Edits to a minibinder against a HicB family protein

The target is a HicB family protein from Candidatus Bipolaricaulota.

Target sequence: MKKNYRELAKRFEITIFADPDDPNWFCARVPDIPTIFTGGPNPTAALQQAQEAIEGYLTICEEDGLPICKPKPAYTEEITVRLPRDVHRHLLRHAERQGRSIQEVISEILEQELHNQHTSSRRRTVHSNRL

Starting binder sequence: SEEERLRELIAQARAVQAEIEEKGYATRAQNEEMNRLAEQMAEIAVDSPRLFELAREFLNGYQINLLANAVARVEEIRRARQ

All structures and changes in binding described here are computed predictions, and none has been checked by experiment.

The first mutant changes Gln17 to Phe in helix 1 of the binder, where the glutamine hydrogen-bonds to the backbone of target Thr35. Predicted affinity is essentially unchanged, and Gln17 stays. The phenylalanine lies against target Thr35 and Phe37, so the new packing may simply offset the lost hydrogen bond.

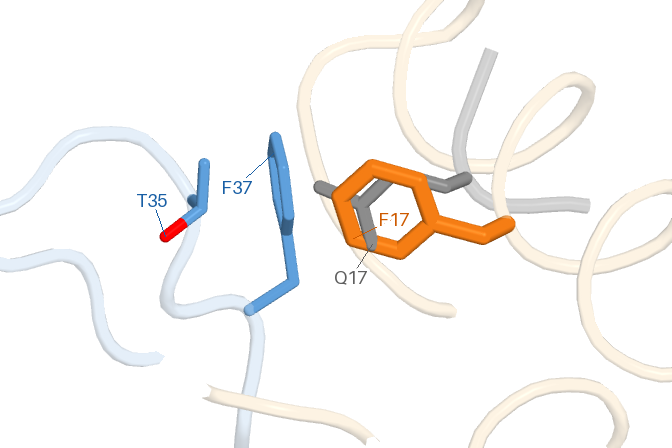
Gln17 to Phe beside target Thr35 and Phe37, with the old side chain in gray, the new one in orange and target residues in blue. These views use one predicted model apiece and draw its polar contacts as dashes; the text goes by what most predictions agree on, which may be fewer bonds.

In the loop after helix 1, binder Tyr25 rests on target Phe17, Pro20 and Cys27. Changing Tyr25 to Val is expected to reduce affinity sharply, and the edit is dropped. Valine still meets Phe17 and Cys27 but no longer reaches Pro20. Although binder Ala26 gains contact with target Phe37, a small branched side chain seems unable to cover this patch as a broad ring does.

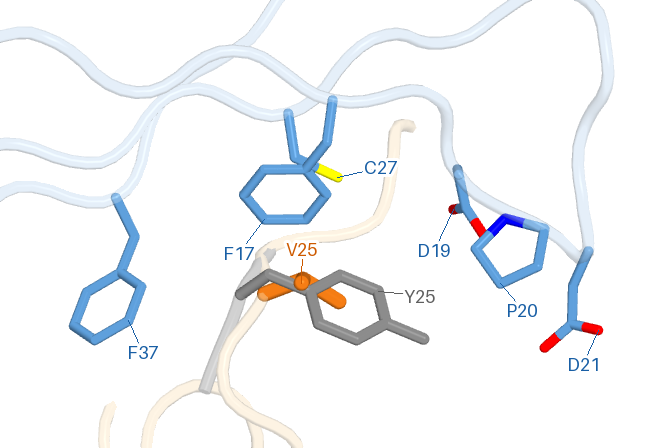
Tyr25 to Val with target Phe17, Pro20, Cys27 and Phe37.

The edit Ala68 to Tyr falls in binder helix 4, at a position with no stable contact with the target. It is predicted to be tolerated, without a gain, so the alanine remains. The tyrosine reaches target Ile60, but extra contact at the margin of the interface apparently adds little.

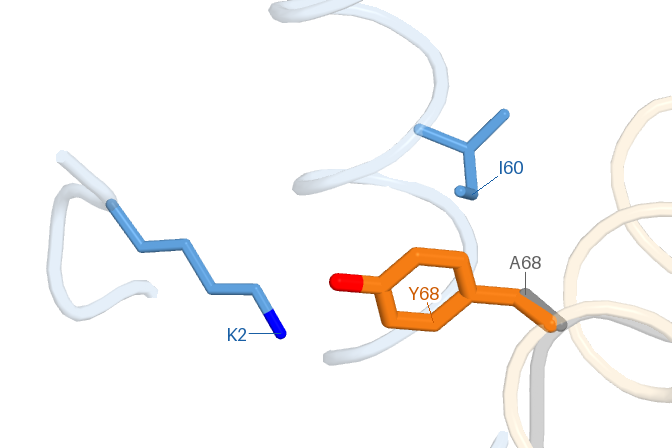
Ala68 to Tyr with target Lys2 and Ile60.

Binder Ser48 sits in a loop and has no lasting contact with the target. With Ser48 to Asn, predicted affinity rises, and this mutant becomes the best design so far. The asparagine is also clear of the target, so contacts do not explain the gain; an effect on the binder's own loop is possible.

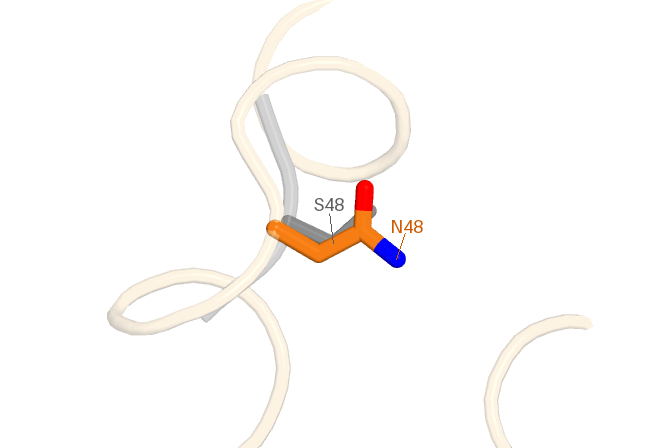
Ser48 to Asn, with no target residue near enough to be shown.

Next comes Asn31 to Leu in binder helix 2, where the asparagine lies against target Trp25. The edit is predicted to be damaging and is not kept. Leucine retains Trp25 and adds target Thr38, so the contacts offer no clear reason for the decline.

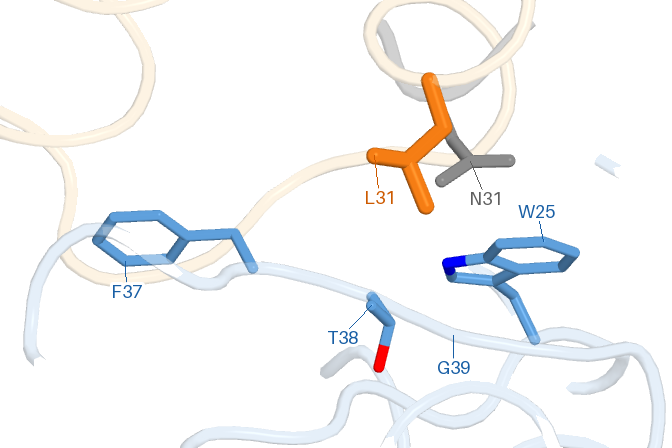
Asn31 to Leu with target Trp25, Phe37, Thr38 and Gly39.

Binder Tyr25 to Pro replaces the ring that covers target Phe17, Pro20 and Cys27. Predicted affinity falls steeply, and the tyrosine is retained. The mutant cannot be placed reliably on the target, so its contacts are unknown. Like valine, proline lacks the reach of tyrosine, and it may also distort a loop whose backbone hydrogen-bonds to the target on either side of this position.

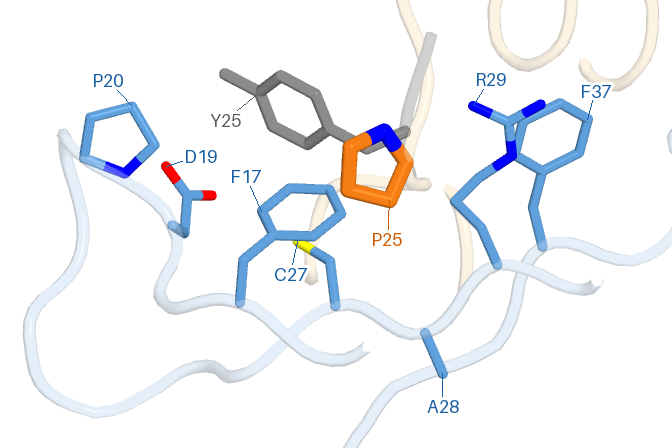
Tyr25 to Pro, laid onto the earlier design's pose, with target Phe17, Pro20 and Cys27.

Another mutant combines Ala26 to Ser, Thr27 to Gly and Asn31 to Leu. In the binder's loop, Ala26 makes a backbone hydrogen bond to target Trp25 and Thr27 grazes target Asp19 and Trp25, while Asn31 leans on that same tryptophan. The combination is expected to reduce affinity and is set aside. Serine keeps the hydrogen bond and adds target Phe37, glycine remains marginal, and leucine meets target Trp25, Thr38 and Gly39. The leucine alone lowers predicted affinity in this background and may contribute here, but the two loop edits cannot be judged separately.

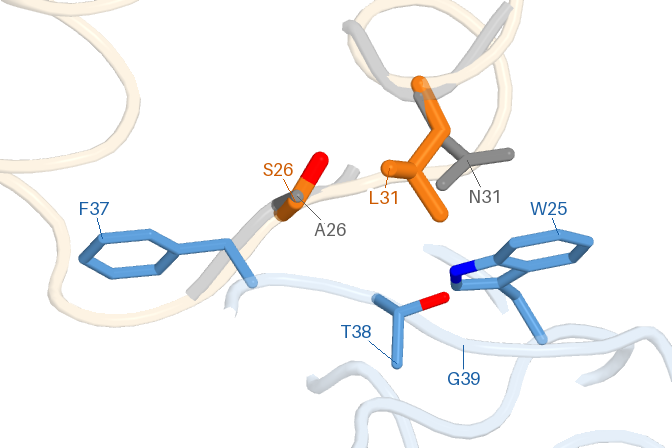
Asn31 to Leu and Ala26 to Ser with target Trp25, Phe37, Thr38 and Gly39.

In binder helix 4, Tyr62 contacts target Ile36, Thr38 and Ala53 and hydrogen-bonds to the backbone of Phe37. On changing Tyr62 to Ile, predicted affinity falls, so the edit is discarded. Isoleucine touches only target Ile36 and Tyr57, and binder Asn60 loses its contact with target Thr35. A branched aliphatic side chain may fit this partly polar site less well than a flat ring with a polar group.

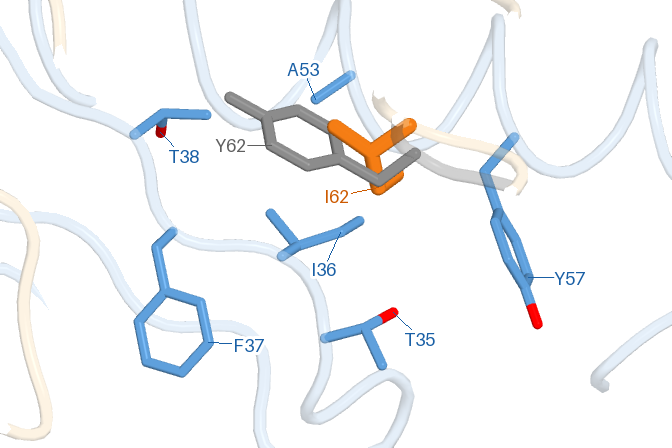
Tyr62 to Ile with target Ile36, Phe37, Thr38, Ala53 and Tyr57.

Gly61 to Pro alters the start of binder helix 4, where the glycine only brushes target Tyr57 and Ile60. This edit is expected to enhance affinity and joins Asn48 in the best design so far. The proline ring settles against target Tyr57, Ile60 and Cys61. It probably supplies nonpolar surface that glycine lacks, while stiffening the backbone in the first turn of a helix, where proline is well accommodated.

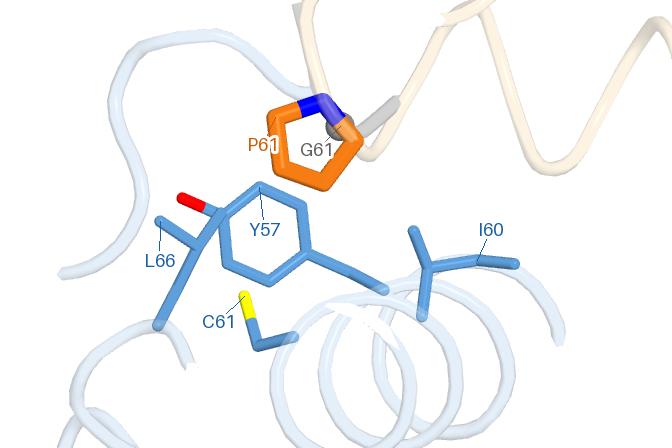
Gly61 to Pro with target Tyr57, Ile60, Cys61 and Leu66.

Asn31 to Leu is now made in the binder carrying Pro61, with the asparagine still against target Trp25. This time the edit is predicted to be tolerated, but it brings no gain and is not adopted. Leucine again touches target Trp25 and Thr38. The same contacts accompany a different outcome, which suggests that the cost of an edit depends on the rest of the design.

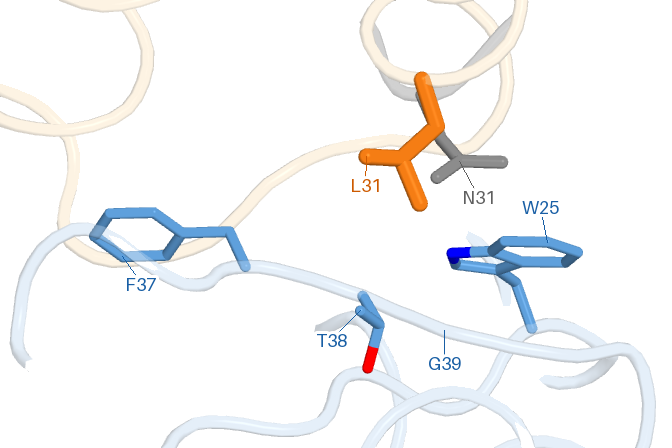
Asn31 to Leu with target Trp25, Phe37, Thr38 and Gly39.

Binder Gln17 to Leu removes the amide that bonds to the backbone of target Thr35. Predicted affinity holds steady, and glutamine remains. Leucine rests on target Phe37. Elsewhere, binder Arg56 gains a salt bridge to target Glu63, and binder Tyr62 trades packing on target Ala53 for Phe37 and Tyr57. As with phenylalanine, nonpolar contact at position 17 seems about as useful as the hydrogen bond.

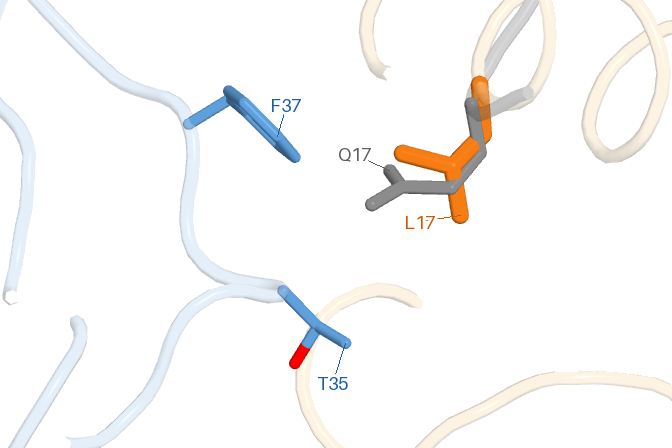
Gln17 to Leu with target Thr35 and Phe37.

Arg56, in binder helix 3, forms a salt bridge with target Asp64. The edit Arg56 to Leu is predicted to be damaging and goes no further. Leucine holds no steady contact with the target, probably because a shorter, uncharged side chain has little to offer this acidic stretch of helix.

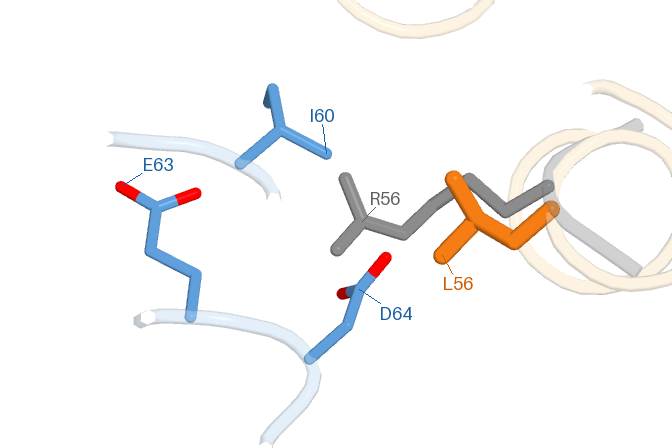
Arg56 to Leu with target Ile60, Glu63 and Asp64.

Arg28 to Lys changes a residue of binder helix 2 that lies along target Trp25. No appreciable change in affinity is expected, and the arginine stays for now. Lysine makes the same contact, suggesting that either long, positively charged side chain can lie against the indole ring.

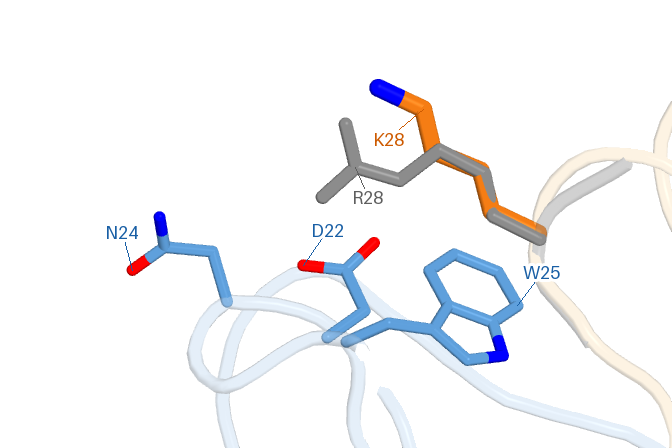
Arg28 to Lys with target Asp22, Asn24 and Trp25.

The next mutant brings together Arg28 to Lys, Gln30 to Leu and Tyr62 to His. Binder Arg28 touches target Trp25, and Gln30, also in helix 2, has no regular partner on the target. In this background binder Tyr62 contacts target Thr35, Ile36, Thr38 and Ala53 and bonds to the Phe37 backbone. Predicted affinity rises, and all three edits enter the best design so far. Lysine keeps Trp25, leucine makes no steady target contact, and histidine retains only Ile36. Meanwhile binder Tyr25 gains target Asp19, and binder Arg56 adds a salt bridge to target Glu63. A smaller polar ring might let the binder settle differently, or leucine might stabilize helix 2, but no single edit can be credited. Lysine alone is predicted to be neutral, and the others are not tried singly.

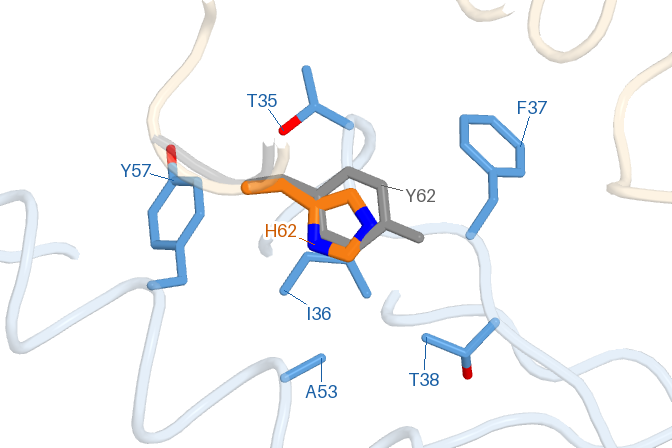
Tyr62 to His with target Thr35, Ile36, Phe37, Thr38 and Ala53.

Binder Asn60, in the loop before helix 4, now makes only glancing contact with target Thr35. Changing Asn60 to Gln is expected to reduce affinity, so asparagine is kept. The longer glutamine does rest on Thr35, and that contact does not explain the loss. Asparagine may be better at capping the helix that follows.

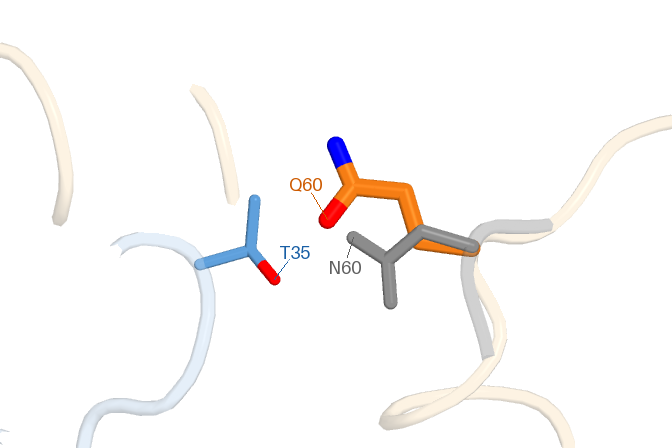
Asn60 to Gln with target Thr35.

Thr27 to Leu, Asn31 to Val and His62 to Trp are then made together. Binder Thr27 skims target Asp19 and Trp25, Asn31 touches target Trp25, and His62 touches target Ile36. The set is predicted to be severely damaging and is abandoned. No dependable bound arrangement emerges. Tryptophan could crowd the site at Ile36, or the two aliphatic residues could disturb the region facing Trp25, but these effects cannot be separated.

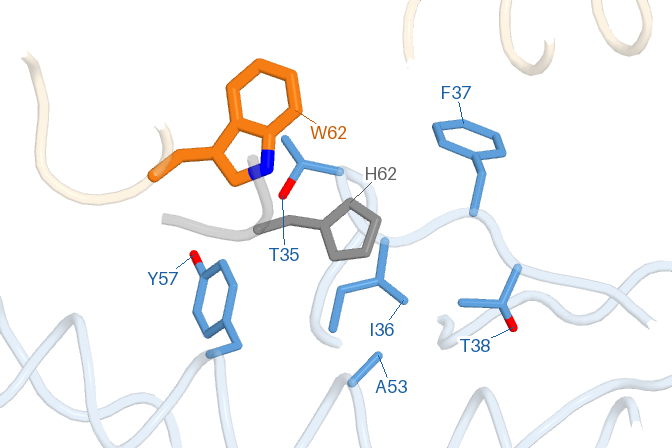
His62 to Trp, laid onto the earlier design's pose, with target Ile36, Phe37, Thr38, Ala53 and Tyr57.

Binder Arg56 to Lys changes the residue that now forms salt bridges with both target Glu63 and Asp64. Predicted affinity barely moves, and arginine is retained. Lysine pairs with Asp64 alone. Together with the leucine result, this suggests that a positive charge reaching Asp64 matters more than the second bridge.

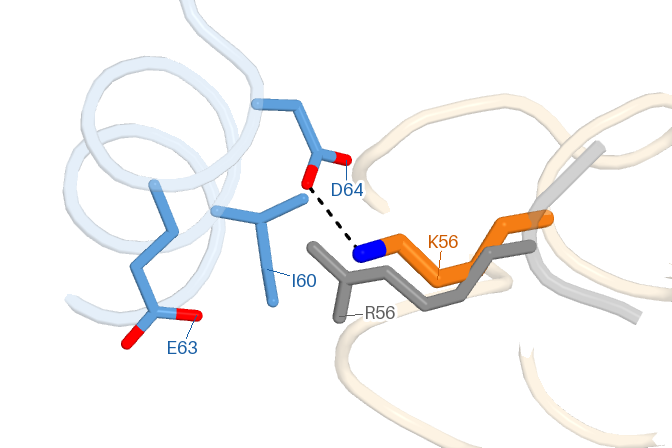
Arg56 to Lys with target Ile60, Glu63 and Asp64.

The best design overall carries Arg28 to Lys, Gln30 to Leu, Ser48 to Asn, Gly61 to Pro and Tyr62 to His. Its interface is modelled with confidence, and its predicted affinity is far above that of the starting binder.

Final binder sequence: SEEERLRELIAQARAVQAEIEEKGYATKALNEEMNRLAEQMAEIAVDNPRLFELAREFLNPHQINLLANAVARVEEIRRARQ

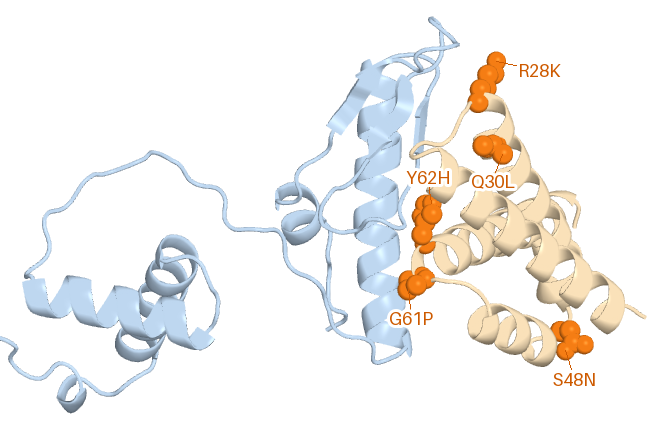
The whole final complex, with the target in pale blue, the binder in pale orange and the side chains that differ from the start as orange spheres.

For this target, the predictions favor tyrosine at binder position 25, covering target Phe17, Pro20 and Cys27 and hydrogen-bonding to Asp19. On either side, binder Gly24 and Ala26 make backbone hydrogen bonds to target Arg29 and Trp25. Along the target's helix, the predictions favor proline at binder position 61 against Tyr57, Ile60 and Cys61, and arginine or lysine at 56 facing Asp64. Binder Ile20 and Glu21 on target Phe37, Ile64 on target Ile60 and Asn65 on target Gly56 complete the interface, though none is varied here.

Binder position 62 appears to suit a ring with a polar group, either tyrosine or, alongside Lys28 and Leu30, histidine. Position 28 accepts either arginine or lysine against target Trp25, and position 17 accepts glutamine, leucine or phenylalanine. Asparagine is favored at 48 and 60, and leucine does not improve on it at 31. The predictions weigh most heavily against valine or proline at 25 and the combination of Leu27, Val31 and Trp62, and also against leucine at 56, glutamine at 60 and isoleucine at 62. Added contact alone, as at positions 31, 60 and 68, is no assurance of higher predicted affinity.